User: How does an antibody grip a surface where acidic and basic side chains mingle with greasy ones and bare glycine backbone? The target is the nucleoid-associated protein NH26_16535, from the Bacteroidota/Chlorobiota group, and the binder is an antibody Fv.

Target: MDFSNMFGQLKDVQEKLKAAQEELVNVVAEADAGGGMVRCVANAKKQVIKLEIDPLLCKEEDKEMLQDLVIAAVNKAIAEADQKGQERLMKTTKGMMPNIPGMDFGNLG

Starting Fv: VH: QVQLVQSGAEVKKPGASVKVSCKAFGYTFTSSFIHWVRQAPGQGLEWVGWIYPSSGRTNYAQKFQGRVTMTRDTSISTAYMELSRLRSDDTAVYYCARANLFRDGFDIWGQGTMVTVSS VL: DIQMTQSPSSVSASVGDRVTIACRASESIRNYLNWYQQRPGKAPQLLIYAASRLESGVPSRFSGSGSGTDFTLTINSLQPEDFATYYCQQHYILPATFGGGTKLEIK

A model of the two together, with the target as the first chain:
């Protein structure tokens, strides 16, 4: 393979990776805590998009439980969305990589 | 080591009540839900309800509403399930199980308590 | 209540086989699906949560897949310790309902 073909392949990977990074706001995950009493949707840009709270938790006596469940659901959703985002970025580069010794496109942030 | 240890087997007559205990070891008892699940002989798993030990808040499956009471004593890290007006079809192994706030799966289970209801 | 249907109710297999167990929900539960293993005379143990996430210490020969209403537990290269009953469980809407179980027996 000549160098111009290899260089063209690297540029194609870079362009697709940039597009995938720009779409991370649309990579979402949902998680829950307390058997569905709190549900959270977050994206791979670490933004909470939706928070659903069971009315059962909306009493003063349940304040501590509500706080605990919200923290758990939010952290779970953010972690899951981040994992999905990293998997998306890794898949974008995997099938298009030139065989270049020592280069690792899987850790692109 | 994290574990849940339940009280021993019980034999009851129809119409009686049973109270099963579940003592927690090796973790902060007030930081996780305790769920109760039962299993009739040769049958599958059936969810009974949960208690949140920090607040004492409970939620019961509708099937058991009015017959089950879940309580806890945080000073001895122990949860309780009391089932009243027992019937023969309440014969089952009763499990307590932990569900921590970050994973809703039941990651630690008690050994089970056999409750037999017969005349 | 959400009904969980498992199939098959039992399966006979040999060590080294690949086994697939299905679980279907009566309505969408998104990915709020857990899998448990229960050996005879023992309490259940969590294998998989969130449809596809392996619990700590669970061998990689176990995998879960699916979302919505159709879910699958797969065991690659069956080992002697895998002969047990397997349950799915939804936790999307209370009451948290279990499938009827799939008994995996040695051939």
């Amino acid at each position: 393979m000549d160098f111009s073909n290899m260089f063209g392949q690297l540029k194609d990977v870079q362009e697709k990776l940039k597009a995938a990074q720009e779409e991370l706001v649309n990579v979402v995950a949902e998680a829950d805590a307390g058997g569905g009493m709190v549900r959270c949707v977050a994206n791979a840009k670490k933004q909470v998009i939706k928070l659903e709270i069971d009315p059962l938790l909306c009493k003063e006596e349940d304040k501590e439980m509500l706080q605990d469940l919200v923290i758990a659901a939010v952290n779970k959703a953010i972690a899951e969305a981040d994992q999905k985002g990293q998997e998306r970025l890794m898949k974008t580069t995997k099938g298009m990589m030139p065989n270049i010794p020592g280069m690792d496109f899987g850790n692109l942030g | 080591q994290v574990q849940l240890v339940q009280s021993g087997a019980e034999v009851k007559k129809p119409g009686a009540s049973v109270k099963v205990s579940c003592k927690a070891f090796g973790y902060t008892f007030t930081s996780s839900f305790i769920h109760w699940v039962r299993q009739a002989p040769g049958q599958g798993l059936e969810w009974v309800g949960w208690i949140y030990p920090s607040s004492g808040r409970t939620n019961y499956a509708q099937k058991f509403q009015g017959r089950v009471t879940m309580t806890r004593d945080t000073s001895i890290s122990t949860a309780y399930m009391e089932l009243s007006r027992l019937r023969s079809d309440d014969t089952a192994v009763y499990y307590c199980a932990r569900a921590n706030l970050f994973r809703d799966g039941f990651d630690i289970w008690g050994q089970g308590t056999m409750v037999t209801v017969s005349s | 209540d959400i009904q969980m249907t498992q199939s098959p109710s039992s399966v006979s297999a040999s060590v080294g086989d690949r086994v697939t167990i299905a679980c279907r929900a009566s309505e969408s539960i998104r990915n709020y699906l857990n899998w448990y293993q229960q050996r005879p005379g023992k309490a259940p143990q969590l294998l998989i949560y969130a449809a596809s996430r392996l619990e700590s210490g669970v061998p990689s020969r176990f995998s879960g897949s699916g979302s919505g209403t159709d879910f699958t537990l797969t065991i690659n290269s069956l080992q002697p310790e895998d002969f047990a009953t397997y349950y799915c469980q939804q936790h999307y809407i209370l009451p948290a309902t279990f499938g009827g179980g799939t008994k995996l027996e040695i051939k």

Reply: It has to cover nonpolar surface while finding partners for the polar groups it takes out of water. All structures and binding effects here come from computation, not measurement. Numbering is sequential along each chain, and each mutant is compared with the parent sequence, meaning the best design so far.

User: Tighter or looser binding after light R30Y?

Reply: Looser, by prediction. The swap trades a positive charge in CDR-L1 for an aromatic ring. Neither version is placed reliably on the target, so contacts cannot explain the drop.

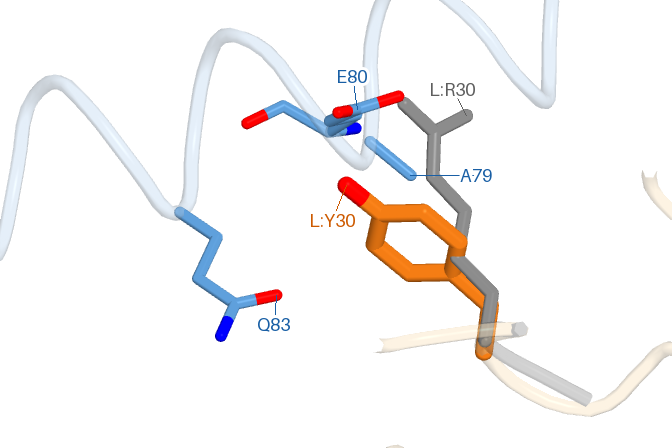
Light R30Y near target A79, E80 and Q83, with the old binder laid onto the new pose, the old side chain gray, the new one orange and target residues blue. The close-ups each come from a single predicted structure, whose polar contacts are dashed; the discussion ignores those that don't recur across predictions.

User: Does heavy R57Y with heavy L101I make the binder stickier?

Reply: No, it is predicted to be less sticky. CDR-H2 loses a charge, and a CDR-H3 side chain now branches nearer the backbone. With the docking uncertain, neither swap can be singled out.

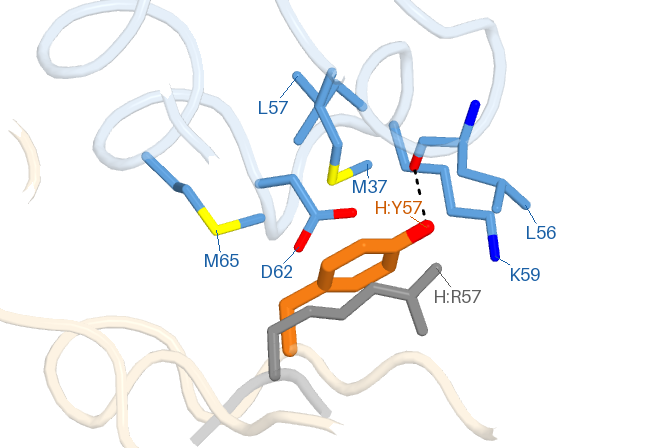
Heavy R57Y with target residues including M37, D62 and M65.

User: Does heavy R57I with light N31R reduce the hold on the target?

Reply: Yes, the modelled hold is reduced. An arginine leaves CDR-H2 and another appears in CDR-L1, so preserving net charge seems insufficient. The geometry is too doubtful to say more.

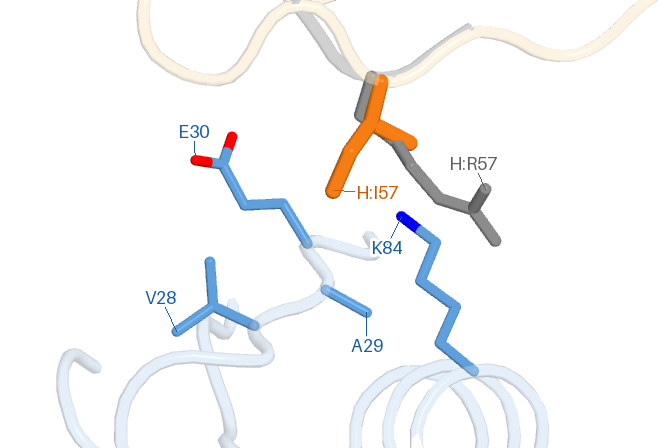
Heavy R57I near target V28, A29, E30 and K84, with the old binder overlaid on the new pose.

User: Does heavy Y52R plus light Y92W make it bind better?

Reply: No, it is expected to bind worse. CDR-H2 exchanges a ring for a charge while CDR-L3 gains a larger ring, but no dependable pose shows which matters.

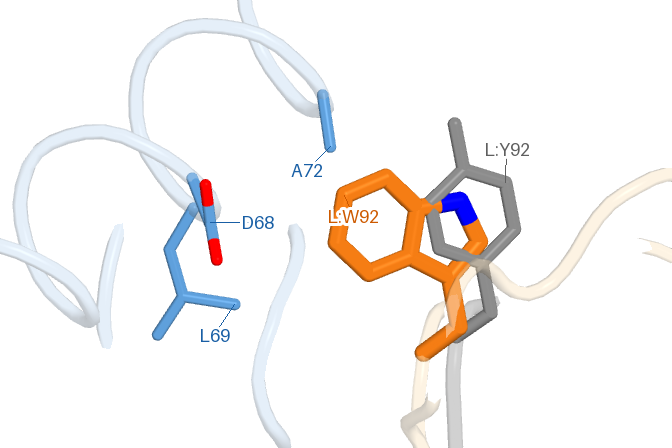
Light Y92W near target D68, L69 and A72, with the old binder overlaid on the new pose.

User: Is heavy F33Y with heavy F102I better, worse or the same as the parent sequence?

Reply: Worse, as computed. The swaps add a hydroxyl in CDR-H1 and remove a ring from CDR-H3. Their partners on the target remain uncertain.

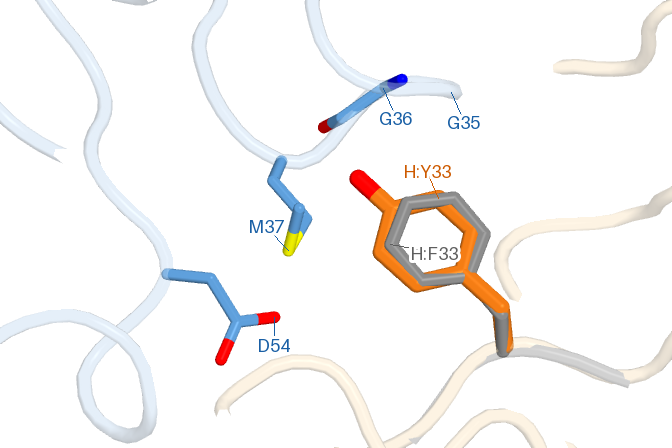
Heavy F33Y near target G35, G36, M37 and D54, with the old binder overlaid on the new pose.

User: Tighter or looser after heavy F102Y and heavy D104L?

Reply: Looser, the prediction says. CDR-H3 gains a hydroxyl and trades an acid for a hydrophobic side chain, again without a trustworthy structure to interpret.

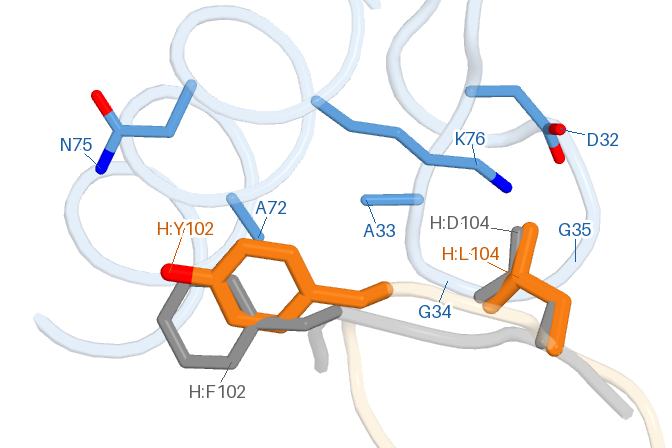
Heavy F102Y and D104L with target residues including D32, G34, A72 and K76.

User: Does light R53Q make it stickier?

Reply: No, about equally sticky in the model. This CDR-L2 position loses its charge but stays polar. Its contacts are unresolved, and the starting Fv remains the parent sequence.

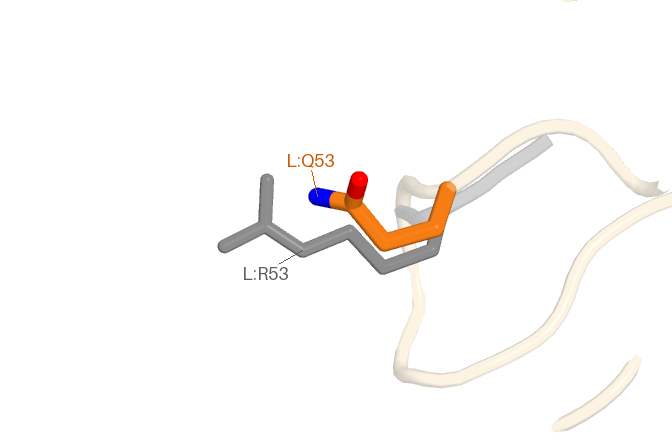
Light R53Q, with the old binder overlaid on the new pose and no target residue near enough to draw.

User: Does light Y32A weaken the hold?

Reply: No, the predicted hold becomes firmer, and the swap is carried forward. With tyrosine at this CDR-L1 position the Fv has no reliable placement. With alanine it has one, and the small side chain just grazes target D32. Alanine offers so little contact that the likely benefit is the removal of an obstructing ring.

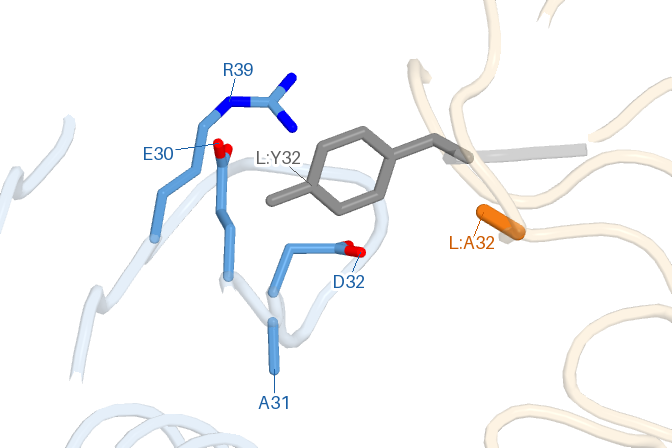
Light Y32A beside target E30, A31, D32 and R39.

User: Does heavy W50Y improve binding?

Reply: No, computed binding stays about the same. The CDR-H2 tryptophan rests against target M37 and M65, whereas tyrosine keeps only M65. A smaller aromatic ring apparently covers enough of this methionine patch, but the parent sequence retains tryptophan.

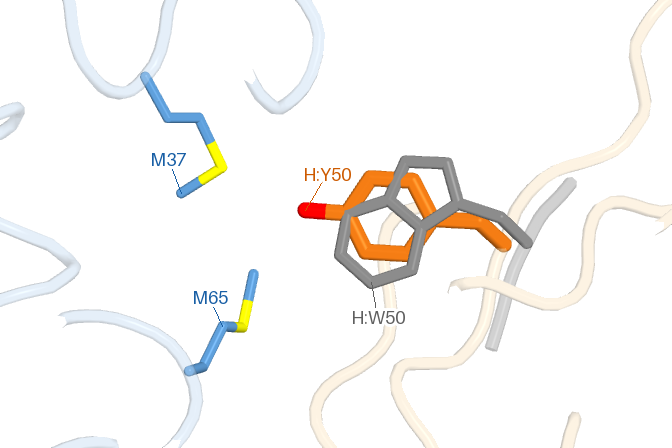
Heavy W50Y beside target M37 and M65.

User: Is heavy A99E with light I93N better, worse or the same?

Reply: Far better by prediction, and both swaps join the parent sequence. In CDR-L3, isoleucine only brushes target G35 and R39, while asparagine hydrogen-bonds to R39, a natural partner for its amide oxygen. In CDR-H3, alanine has no lasting contact and glutamate just reaches target G34.

Elsewhere, light H91 gains a hydrogen bond to target D32. Light R53 forms a salt bridge with target E87 and lies against target Q83 instead of hydrogen-bonding to it, and the heavy L101 backbone loses its bond to target K76. The gain may reflect this wider resettling, and neither swap can take the credit alone.

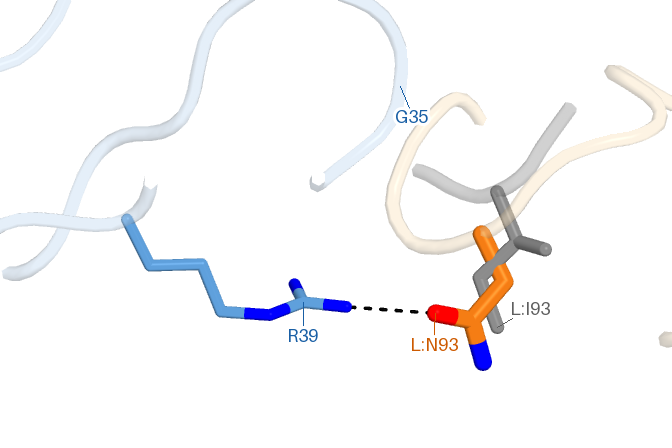
Light I93N beside target G35 and R39.

User: Tighter or looser after heavy L101Y and heavy R103L?

Reply: Far looser, as modelled. In CDR-H3, the tyrosine keeps leucine's contact with target A72 and adds a backbone hydrogen bond to target K76, while heavy position 103 loses its faint touch on K76. Light H91 lets go of target D32, and light R53 gives up its bridge to target E87 and its packing against Q83, hydrogen-bonding to Q83 instead. The larger ring may shift the Fv, though the lost charge could also matter.

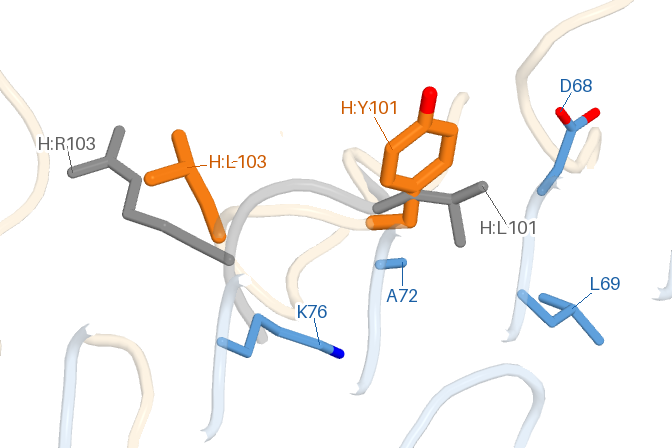
Heavy L101Y and R103L near target D68, L69, A72 and K76.

User: Does light H91K with light L94F make it stickier?

Reply: No, it is predicted to be about equally sticky, so neither CDR-L3 swap is kept. Lysine only skims target D32 and G35, where histidine bonds to D32. Phenylalanine lies over target G34 and G35 but lacks leucine's backbone bond to G35.

Light N93 also loses its bond to target R39, and light R53 changes as in the previous mutant. New contacts may compensate: heavy F33 meets target M37, and the heavy L101 backbone bonds to target K76. Since several shifts are shared with the previous mutant, they alone cannot explain its large drop.

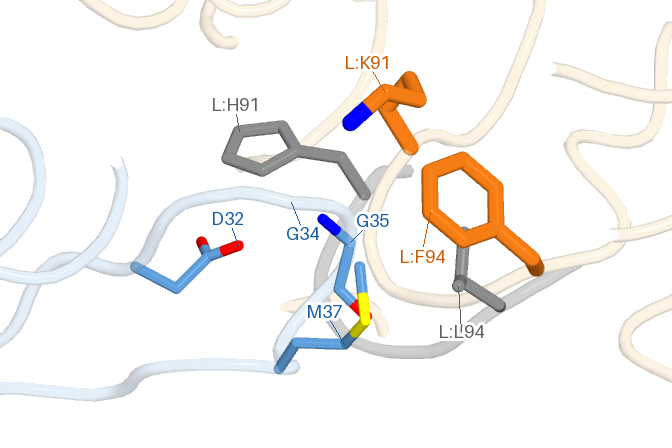
Light H91K and L94F near target D32, G34, G35 and M37.

User: Does heavy S31K reduce the hold?

Reply: No, the computed hold is essentially unaffected, and serine stays. That CDR-H1 serine has no stable partner, while lysine forms salt bridges with target E64 and D68 and lies along D68. The contacts suggest more than the outcome delivers, perhaps because pairing charges costs hydration and flexibility.

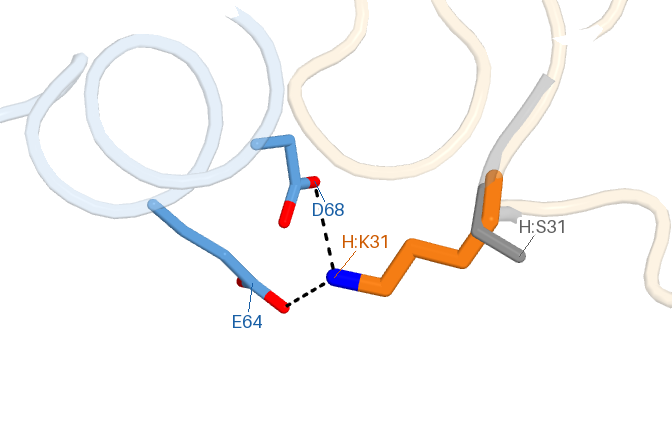
Heavy S31K beside target E64 and D68.

User: Does light R30N plus light Y92Q make it bind better?

Reply: No, predicted binding stays about the same, and the parent sequence stands. In CDR-L1, the salt bridge to target E30 fades to a slight touch. In CDR-L3, glutamine loses the ring's contact with target R39 but keeps the backbone hydrogen bond to it. That bond, which needs no particular side chain, may be the more useful part.

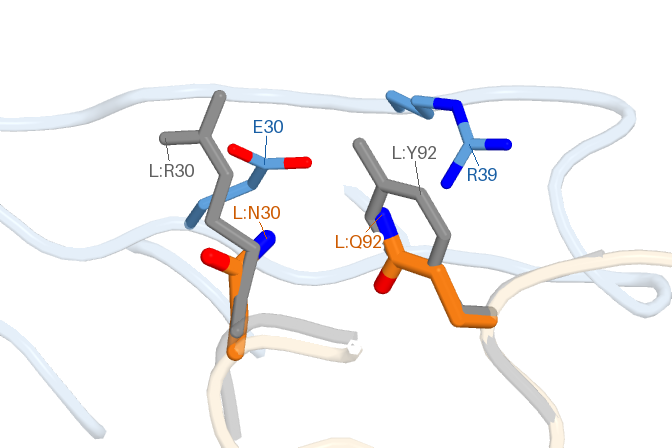
Light R30N and Y92Q beside target E30 and R39.

User: Is heavy S31K with light A96L better, worse or the same?

Reply: Better, as computed, and both are carried forward. Unlike serine, the lysine again bridges to target E64 and D68. In CDR-L3, alanine has no steady contact, while leucine just reaches target G35. Because heavy S31K alone changes little, the leucine seems to make the difference, by itself or together with the lysine. It may fill space beside the target's glycine loop, though so light a contact explains little.

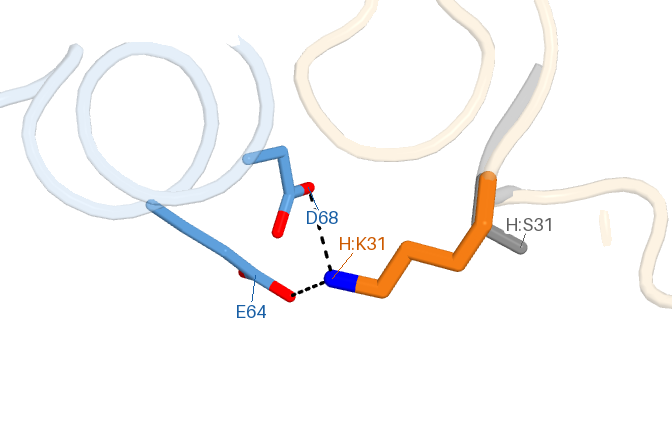
Heavy S31K with target E64 and D68.

User: Tighter or looser after heavy L101W and light R53Y?

Reply: Far looser, by prediction. The CDR-H3 tryptophan keeps leucine's contacts with target D68 and A72, adding target L69 and a backbone bond to K76, which heavy D104 now also leans against. In CDR-L2, however, arginine's salt bridges to target E80 and E87 and its packing against Q83 give way to a hydrogen bond to Q83. Light H91 also loses its bond to target D32. Lost charge pairing, excess bulk or both could be responsible.

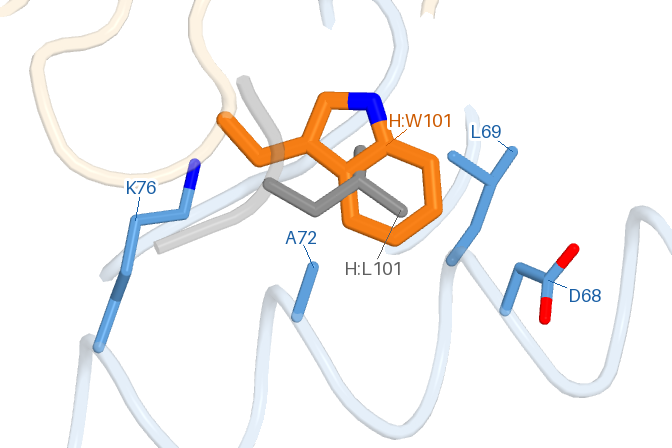
Heavy L101W near target D68, L69, A72 and K76.

User: Does heavy R103Y make it stickier?

Reply: No, about equally sticky in the model, so arginine stays. Either CDR-H3 side chain only grazes target K76, though heavy L101 picks up contact with target L69. The charge seems dispensable, which casts more suspicion on heavy L101Y in its earlier pairing with R103L, without proving the case.

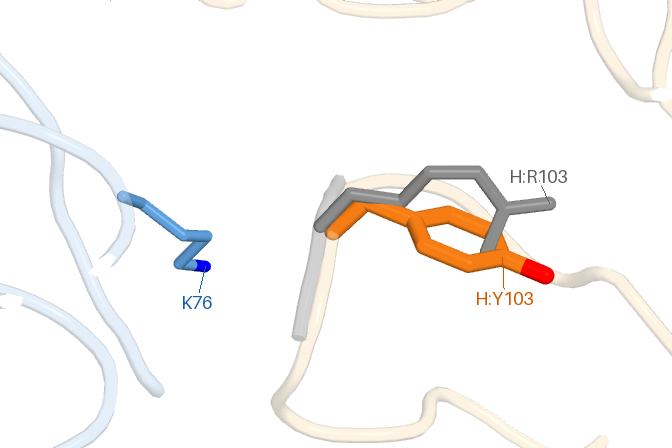
Heavy R103Y beside target K76.

User: Does heavy F102D improve binding?

Reply: No, expected binding stays about the same, and the swap is not kept. Ring and acid alike make only glancing contact with target K76, which suggests this CDR-H3 side chain contributes little in this pose.

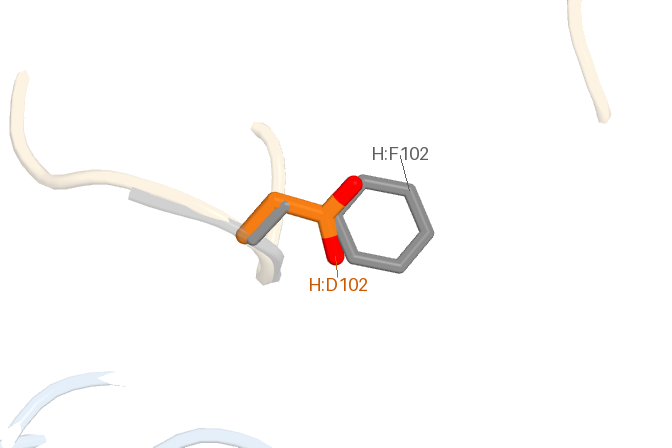
Heavy F102D, with no target residue near enough to draw.

User: Which design ranks best overall?

Reply: The one carrying heavy S31K and A99E with light Y32A, I93N and A96L. It is predicted to bind far better than the start, with moderate confidence in the modelled interface.

Final Fv: VH: QVQLVQSGAEVKKPGASVKVSCKAFGYTFTKSFIHWVRQAPGQGLEWVGWIYPSSGRTNYAQKFQGRVTMTRDTSISTAYMELSRLRSDDTAVYYCARENLFRDGFDIWGQGTMVTVSS VL: DIQMTQSPSSVSASVGDRVTIACRASESIRNALNWYQQRPGKAPQLLIYAASRLESGVPSRFSGSGSGTDFTLTINSLQPEDFATYYCQQHYNLPLTFGGGTKLEIK

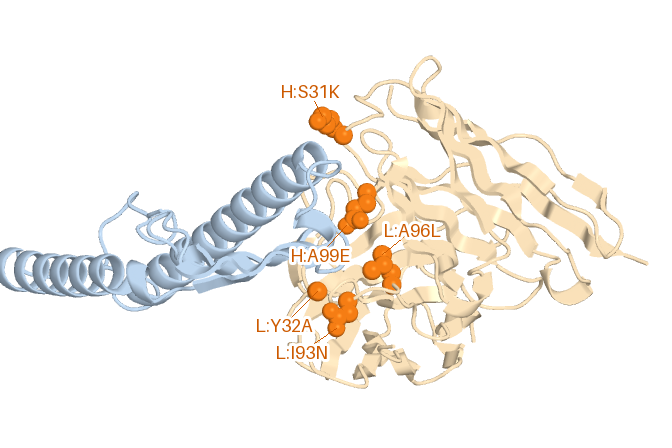
The whole final complex, with the target pale blue, the binder pale orange and side chains that differ from the start as orange spheres.

User: What does this target want from a binder?

Reply: The predictions favor aromatic cover for its hydrophobic patch, bordered by complementary charges. Heavy F33, W50 and Y52 gather around target M65 and between them reach M37, D68 and L69, with tyrosine also tolerated at heavy 50. Heavy L101 supplies a medium-sized nonpolar contact with target D68 and A72.

Around that patch, heavy K31 pairs with target E64 and D68, heavy R57 with target D62, and light R53 with target E80 and E87. Light R30 pairs with target E30 but appears replaceable. Heavy D104 bridges to target K76, although it sits near the like charge of target D32.

Along the target's strands and glycine loop, the models favor a small residue at light 32, leucine at light 96 alongside heavy K31, and hydrogen bonding from CDR-L3. Light H91 bonds to target D32, light N93 (favored together with heavy E99) to target R39, and the light Y92 and L94 backbones to target R39 and G35 respectively.

The predictions argue against a bulky ring at light 32. They also counsel caution over a large aromatic at heavy 101 and over removing the charge at light 53 in this pose, though that evidence comes from paired swaps. Heavy 102 and 103 look permissive in the final design, and extra contacts alone do not guarantee tighter predicted binding.